Engineer: Which residue stands out at this site on the AMP-dependent synthetase/ligase domain-containing protein from Bradyrhizobium betae?

Analyst: A phenylalanine on the target's first helix, surrounded by side chains from our 91-residue minibinder. The structures and binding effects we discuss are all computed predictions, not measurements.

Engineer: The target sequence is: MAMTRKVQDRFMRNLFDAMYRHADEAGDKVAVSDSNGIIHRGELLAKVIGLAADLGPQPGPIGILAPNGIDWVVAQLGCALAGKIVVPLPTFFSSAQLGHIVRTASVGLILTTNEAKQLTEQS

The starting binder is: LYDDLKEILRLTYEELKGKMSKKNAKKLKKLVDEVIAHIDSGDPRNEKKIQKHEKKLEKLVKSIAKDDVDVGHKVYTGVNFVLNFRRVDLD

The two are predicted to dock like this:
């Protein structure tokens, strides 16, 4: 996974460069879409910056336990901007499987949505 | 940016194929190839195709994780990243 993470980091650096340009040039254009809606370029950047500021003092790697889509993308980008290691947590894993991953990856905080909260209460 | 997503998929397969059953490695190769083909299509952000690949990934990761949770998680980490960022306007 070391080479995979290096390419992910390169992707993230290049994406942030593009996001800053896009928000500056045309902040009202669609940046991300999923089955539930859209988020515009300016709004995306604002949410990502806000999340990164909230995450800055948090210890350790950050687990993301959320359905795929806009919320997942915002969570990943916020963690990346804050310099956090991300540990994605599949929503379809059992509590035992999630507990194993959290312990072995030393996850310090889990970002979640309201839907995913029921799953984390058993861990 | 799309080239990086395809590279992540290829690396995920190459790094992990030897750590799972041959049957699951074939399924991973097939899924990776399907996602790469969709990225190269004229409609890389098609939500229905992304969701189809997400369902295939879930089934595959469950199968791999029965034998080795950590290998299953690594497959998920690499492929799910790509599936989510296909929703982003990368142009």
């Amino acid at each position: 996974m070391a080479m995979t993470r290096k390419v992910q980091d390169r992707f993230m650096r290049n994406l942030f460069d593009a996001m800053y340009r896009h928000a500056d040039e045309a902040g009202d254009k669609v940046a991300v879409s999923d089955s539930n809606g859209i988020i515009h370029r300016g709004e995306l950047l604002a949410k990502v910056i806000g999340l990164a500021a909230d995450l800055g003092p948090q210890p350790g790697p950050i687990g993301i336990l959320a359905p795929n889509g806009i919320d997942w993308v915002v969570a990943q980008l916020g963690c990346a901007l804050a310099g956090k290691i991300v540990v994605p947590l599949p929503t379809f894993f059992s509590s035992a499987q999630l507990g194993h991953i959290v312990r072995t990856a030393s996850v310090g905080l889990i970002l979640t949505t309201n839907e995913a909260k029921q799953l984390t209460e058993q861990s | 940016l799309y080239d990086d997503l395809k590279e992540i998929l290829r690396l995920t397969y190459e790094e992990l194929k030897g750590k799972m059953s041959k049957k699951n490695a074939k399924k991973l190769k097939k899924l990776v190839d399907e996602v790469i083909a969709h990225i190269d299509s004229g409609d890389p952000r098609n939500e229905k195709k992304i969701q189809k690949h997400e369902k295939k990934l879930e089934k595959l990761v469950k199968s791999i994780a029965k034998d080795d949770v950590d290998v299953g998680h690594k497959v998920y980490t690499g492929v799910n990243f790509v599936l989510n960022f296909r929703r982003v306007d990368l142009d």

How do they fit together?

Analyst: That phenylalanine is target Phe11, where the binder's first and fourth helices meet. The third helix lies along target Asn68, Phe92 and Phe93, and the binder's tail runs beside the strand containing target Ala31.

Engineer: What does p.Phe81Tyr + p.Asn84His do to the starting design?

Analyst: It is predicted to bind worse. On the fourth helix, Tyr81 keeps Phe81's contacts with target Gln8, Phe11 and Met12 but loses Gln76. His84 still hydrogen-bonds to target Asn68, but not to the Gly69 backbone. Both side chains grow, so crowding is plausible, though either could be responsible.

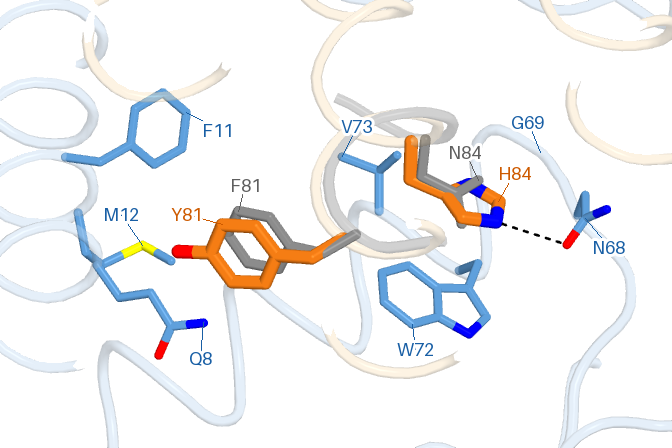
The replacements p.Phe81Tyr + p.Asn84His near target Phe11, Met12, Asn68 and Gly69, with old side chains gray, new ones orange and target residues blue. Throughout, dashed lines are the polar contacts of just the one model drawn; the description keeps to bonds found in a majority of the models.

Engineer: And p.Glu47Gly + p.Lys62Glu + p.Ala65Phe, on the third helix?

Analyst: That design ranks lower. Gly47 gives up contact with target Asp34 and Ser35, and glycine tends to destabilize helices. Glu62 still lies against target Phe92, while Phe65 keeps Phe93 and reaches Gln97. The extra reach evidently does not rescue the combination.

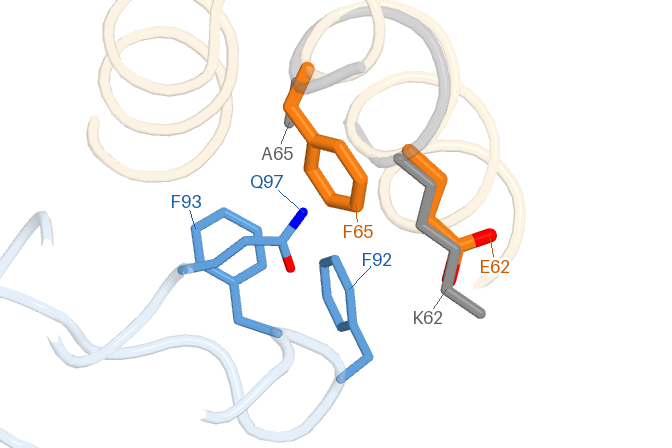
The replacements p.Lys62Glu + p.Ala65Phe beside target Phe92, Phe93 and Gln97.

Engineer: How does p.Glu47Arg + p.Glu54Gln + p.Asp89Ile fare?

Analyst: It is expected to hurt. Arg47 gains a hydrogen bond to the target's Asp34 backbone, but Gln54 loses the one to Asn68. In the tail, Ile89 keeps backbone pairing with target Ala31 and touches Val30, yet cannot form Asp89's salt bridge with Arg41. Those polar losses may outweigh the gains.

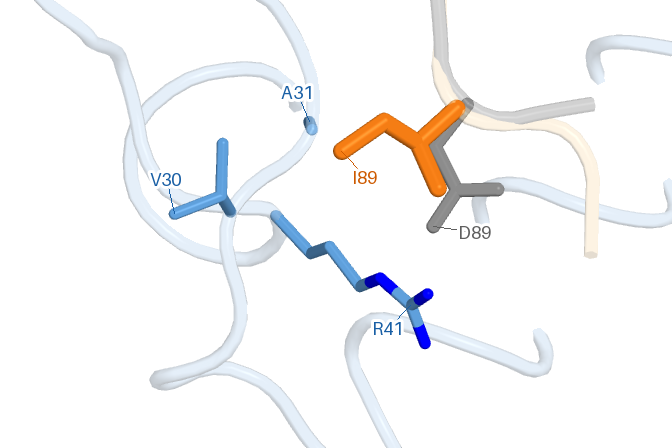
The replacement p.Asp89Ile with target Val30, Ala31 and Arg41.

Engineer: What about p.Glu15Asn + p.Asn80Arg?

Analyst: The pair is predicted to be damaging. On the first helix, Asn15 keeps the hydrogen bond to target Thr4 but loses the one to the Met1 backbone. Arg80, on the fourth, retains the bond to target Asn68 and adds the Ala66 backbone and Trp72 as partners. The contacts offer no clear explanation.

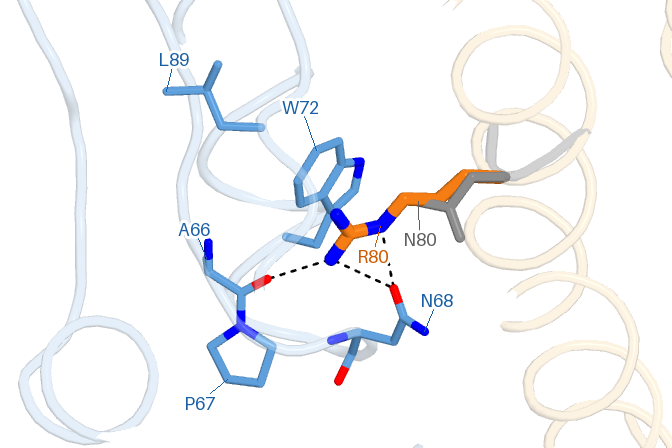
The replacement p.Asn80Arg near target Ala66, Asn68 and Trp72.

Engineer: Does p.Asp4Glu + p.His73Gln change anything?

Analyst: The design ranks about the same, so the start remains the running best. The longer Glu4 preserves the first helix's salt bridge to target Arg10 and adds a hydrogen bond to Asn14. On the fourth helix, Gln73 loses target Pro90 but, like histidine, can donate a hydrogen bond to the Pro88 backbone.

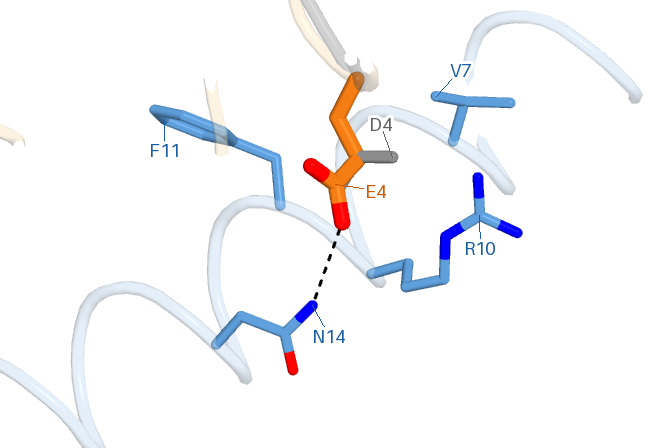
The replacement p.Asp4Glu with target Val7, Arg10, Phe11 and Asn14.

Engineer: And p.His73Gln + p.Lys74Gln?

Analyst: This is predicted to be tolerated, with no gain. Gln73 again bonds to the target's Pro88 backbone and touches Ile101. Gln74 rests against target Met1 as lysine does, suggesting that this contact needs no positive charge.

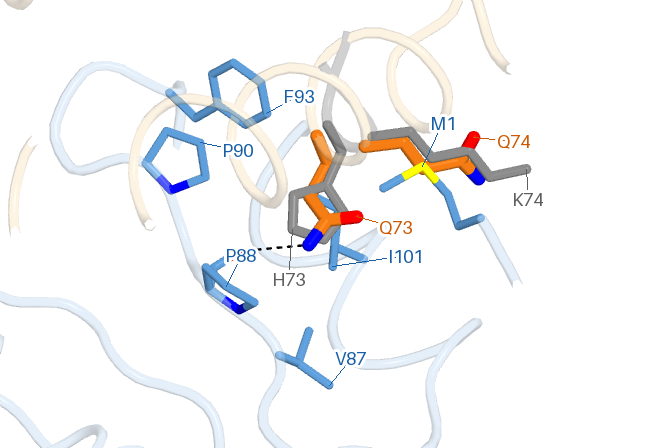
The replacements p.His73Gln + p.Lys74Gln near target Met1, Pro88, Pro90 and Ile101.

Engineer: What happens with p.Leu1Phe + p.Leu11Asn + p.Glu54Asp?

Analyst: Its rank is essentially unchanged. At the binder's tip, Phe1 adds target Ala18 to leucine's contacts with Phe11, Asn14 and Leu15. Asn11 trades target Met3 and Val7 for Thr4. Asp54 is shorter than glutamate, but still hydrogen-bonds to target Asn68, which may be what matters there.

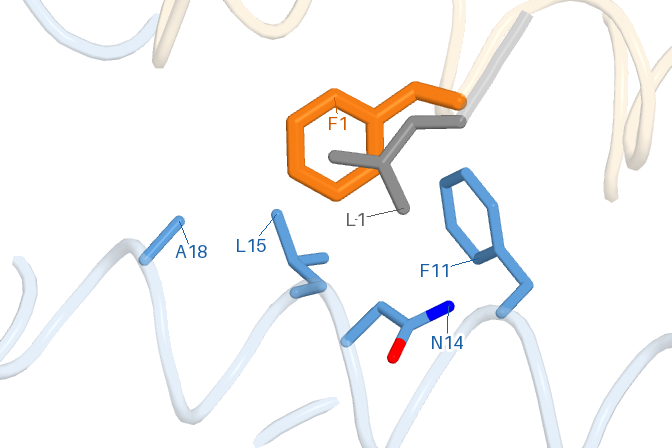
The replacement p.Leu1Phe beside target Phe11, Asn14, Leu15 and Ala18.

Engineer: How about p.Asp4Arg + p.Asp70Thr + p.Asp91Thr?

Analyst: It is expected neither to help nor to hurt. Arg4 turns the salt bridge with target Arg10 into an encounter between like charges, so that bridge appears dispensable. Thr70 preserves the hydrogen bond to target His100, and terminal Thr91 only grazes target His22 and Arg41.

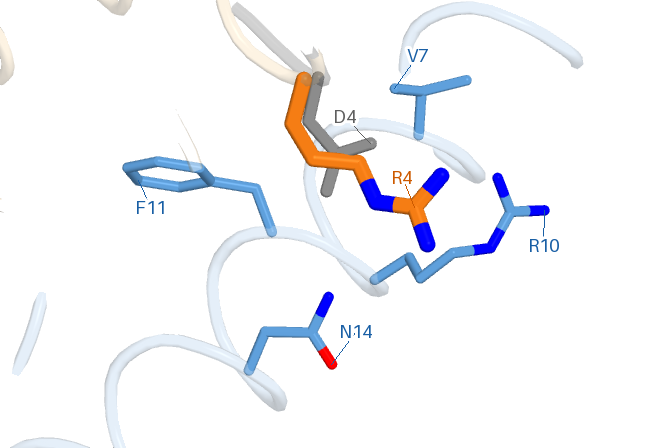
The replacement p.Asp4Arg near target Val7, Arg10 and Phe11.

Engineer: What is the prediction for p.Ala65Leu + p.Val88Leu?

Analyst: It ranks level with the running best. Leu65 touches target Phe93, as alanine does. In the tail, Leu88 keeps target Val32 and Val73 and reaches Leu15, so this hydrophobic patch seems to accept a larger side chain. Binder Arg87 loses its backbone bond to target Ser33 without evident net cost.

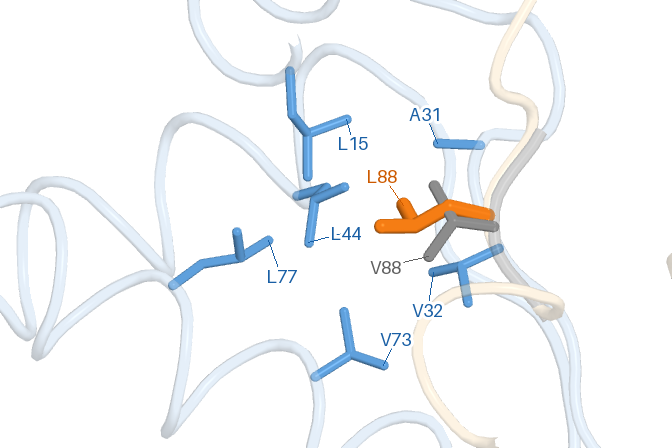
The replacement p.Val88Leu among target Leu15, Val32 and Val73.

Engineer: And p.Tyr2Arg + p.Arg86Met?

Analyst: This design is predicted to bind better and becomes the running best, so both replacements carry forward. Neither position, on the first and fourth helices respectively, makes lasting contact with the target before or after. The contacts do not explain the gain, though an effect on the binder's own fold is possible.

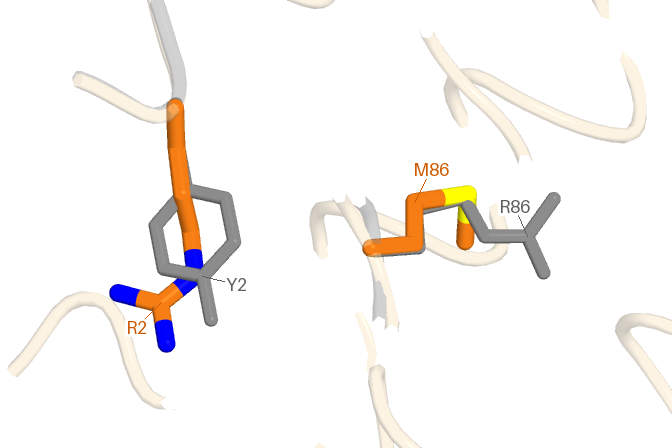
The replacements p.Tyr2Arg + p.Arg86Met, with no target residue close enough to be drawn.

Engineer: On that background, what does p.Glu15Ile + p.Ala65Leu do?

Analyst: The pair is predicted to be neutral. Ile15 cannot make glutamate's hydrogen bond to target Thr4 and leans on Met1 instead, perhaps an even trade. Leu65 again sits against target Phe93.

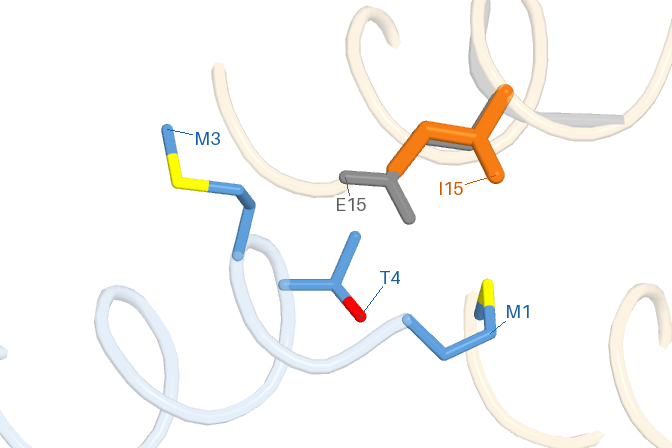
The replacement p.Glu15Ile near target Met1, Met3 and Thr4.

Engineer: What about p.Leu16Met + p.Glu54Leu + p.Phe81Arg?

Analyst: It is predicted to bind worse than the running best. Met16 loses target Met1, and Leu54 cannot hydrogen-bond to target Asn68. Arg81 bonds to target Gln8 and Gln76 but abandons Phe11 and Met12. Putting a charge where an aromatic ring covers hydrophobic surface is probably costly, although this design does not isolate it.

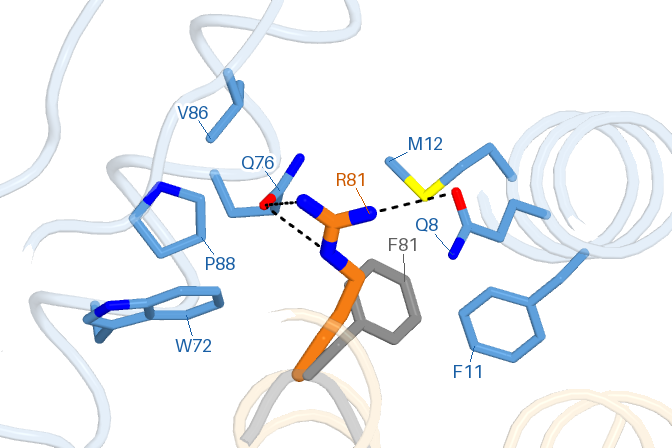
The replacement p.Phe81Arg with target Gln8, Phe11, Met12, Trp72 and Gln76.

Engineer: How does p.Glu47Asn + p.His73Arg compare?

Analyst: It ranks lower. Asn47 keeps target Asp34 but loses Ser35. Arg73 touches target Val87 and Ile101, giving up Pro90, Phe93 and the bond to the Pro88 backbone. Glutamine keeps that bond and is tolerated, so its loss is a reasonable suspect.

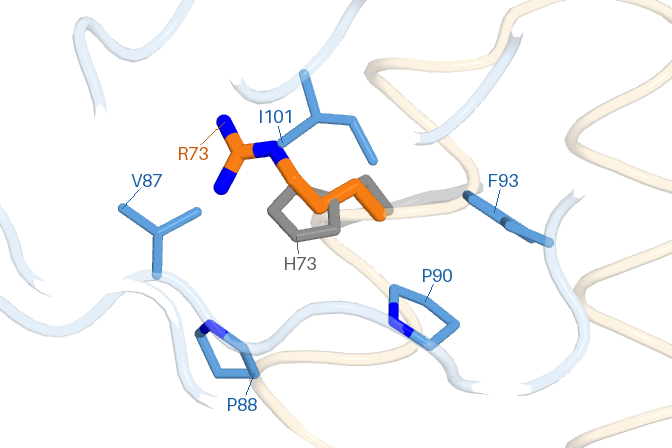
The replacement p.His73Arg near target Val87, Pro88, Pro90, Phe93 and Ile101.

Engineer: And p.Leu11Phe + p.Glu47Gln + p.Thr77Met?

Analyst: These are predicted to be tolerated, without improvement. The binder's new Phe11 adds target Thr4 to Met3 and Val7. Gln47 loses target Ser35 but hydrogen-bonds to Ser33. On the fourth helix, Met77 stays against target Pro88 and gains a backbone hydrogen bond with Gln8. New contacts need not raise the rank.

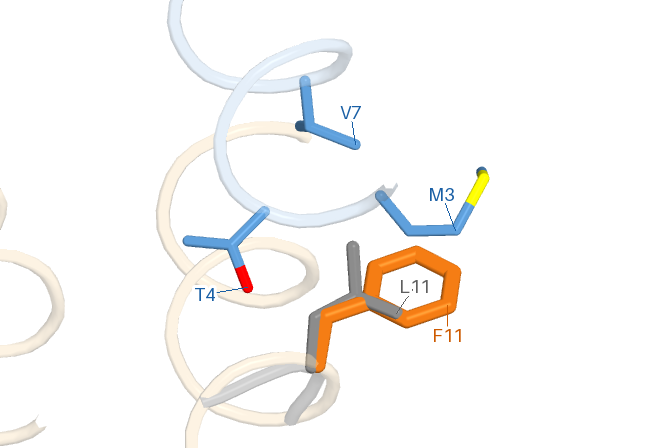
The replacement p.Leu11Phe beside target Met3, Thr4 and Val7.

Engineer: What comes of p.Ala65Leu + p.Arg87Phe + p.Leu90Asp?

Analyst: It is expected to hurt a great deal. Leu65 keeps target Phe93 and is tolerated in earlier designs, which points toward the other replacements. Phe87, ending the fourth helix, still touches target Gly69 but loses backbone pairing with Ser33. Asp90 leaves target Phe11 and only brushes His22 and Arg41. Each of those lost contacts also disappears in a neutral design, so losing them together, or the new side chains themselves, may be the problem.

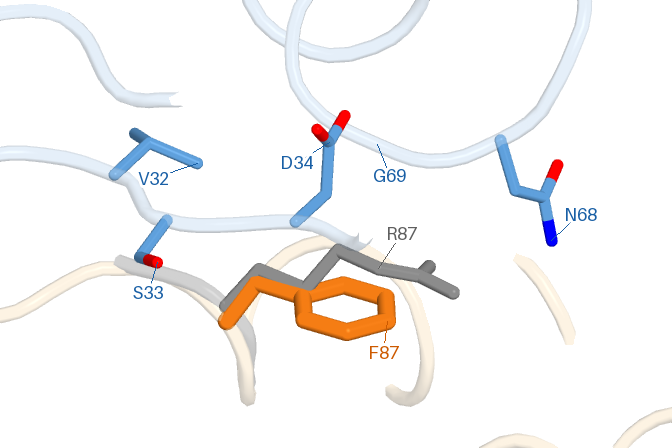
The replacement p.Arg87Phe near target Ser33, Asp34 and Gly69.

Engineer: And p.Leu1Met + p.Asn84Phe + p.Leu90Lys?

Analyst: That design ranks far lower. Met1 in the binder keeps leucine's contacts. Phe84 still touches target Trp72, but its ring cannot make asparagine's hydrogen bonds to Asn68 and the Gly69 backbone. Lys90 stays on target Phe11, bringing a charge near hydrophobic surface. Either of these last two changes could account for the drop.

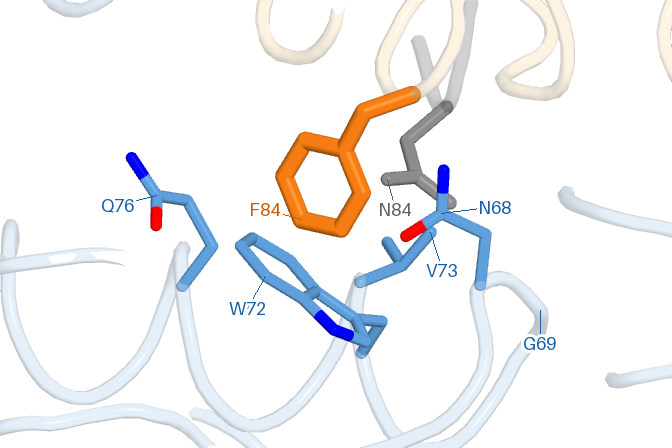
The replacement p.Asn84Phe with target Asn68, Gly69 and Trp72.

Engineer: What does p.Leu1Asp + p.Val35Ile + p.Gly72Ala do?

Analyst: It is predicted to be advantageous, and all three replacements enter the running best. Asp1 gives up target Asn14 and Leu15 and only skims Phe11. Position 35, on the second helix, stays off the interface, while Ala72, on the fourth, just brings a methyl group near target Phe93. Contacts do not explain this. Aspartate can cap a helix's start and alanine favors helices more than glycine, so the fold may be steadier.

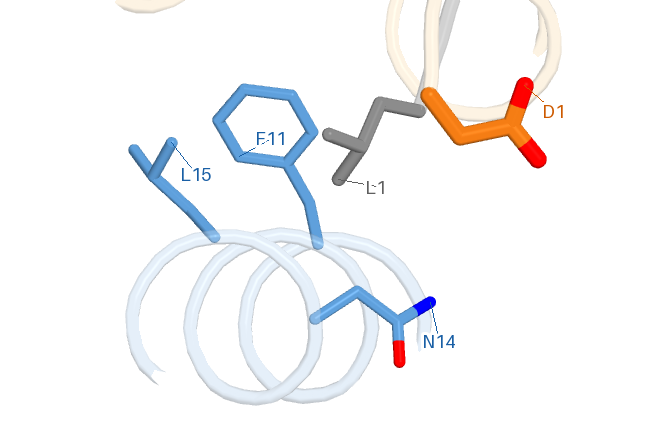
The replacement p.Leu1Asp near target Phe11, Asn14 and Leu15.

Engineer: How about p.Glu7Trp + p.Thr77Trp + p.Phe85Val?

Analyst: The combination is predicted to be damaging. Trp7 loses the first helix's Glu7 salt bridge with target Arg10, while Trp77 spreads from target Pro88 onto Arg5, Val86 and Val87. On the fourth helix, Val85 keeps only target Phe11, whereas phenylalanine also reaches Met12, Leu15, Val73, Gln76 and Leu77. Emptying that pocket is a likely cause, though not an isolated one.

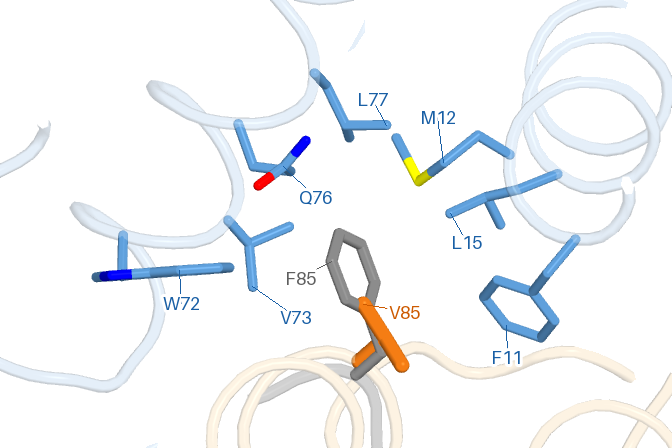
The replacement p.Phe85Val among target Phe11, Met12, Leu15, Val73, Gln76 and Leu77.

Engineer: Which design is best overall?

Analyst: The one with p.Leu1Asp + p.Tyr2Arg + p.Val35Ile + p.Gly72Ala + p.Arg86Met. It is predicted to bind far better than the start, and its interface is modelled with confidence.

Its sequence is: DRDDLKEILRLTYEELKGKMSKKNAKKLKKLVDEIIAHIDSGDPRNEKKIQKHEKKLEKLVKSIAKDDVDVAHKVYTGVNFVLNFMRVDLD

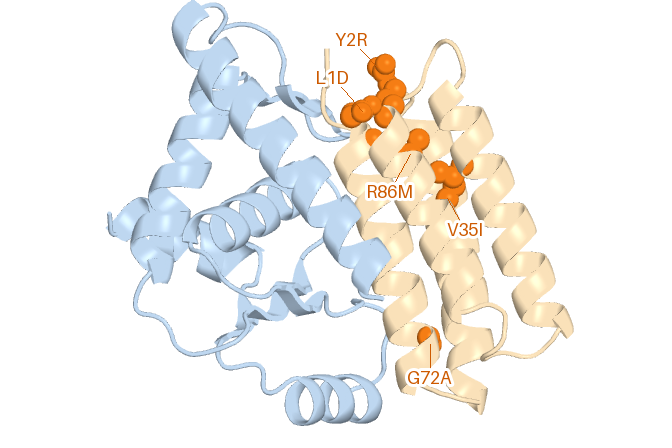
The whole final complex, with the target pale blue, the binder pale orange and side chains that differ from the start as orange spheres.

Engineer: So what does this target want from a binder?

Analyst: The predictions favor keeping the fourth helix's contacts, though the evidence comes from grouped replacements. That means phenylalanines at binder positions 81 and 85 against target Phe11 and Met12, asparagines at 80 and 84 beside target Asn68, and histidine or glutamine at 73 for the Pro88 backbone. Binder position 54 suits an acid that bonds to target Asn68. Toward the tail, they favor retaining binder Arg87, valine or leucine at 88, Asp89 opposite target Arg41, and Leu90.

They argue against shrinking binder residue 85, placing a ring at 84 or a charge at 90, or putting arginine at 73, 80 or 81. Extra contacts alone earn little, and the predicted gains come from replacements at the edge of the interface or away from it.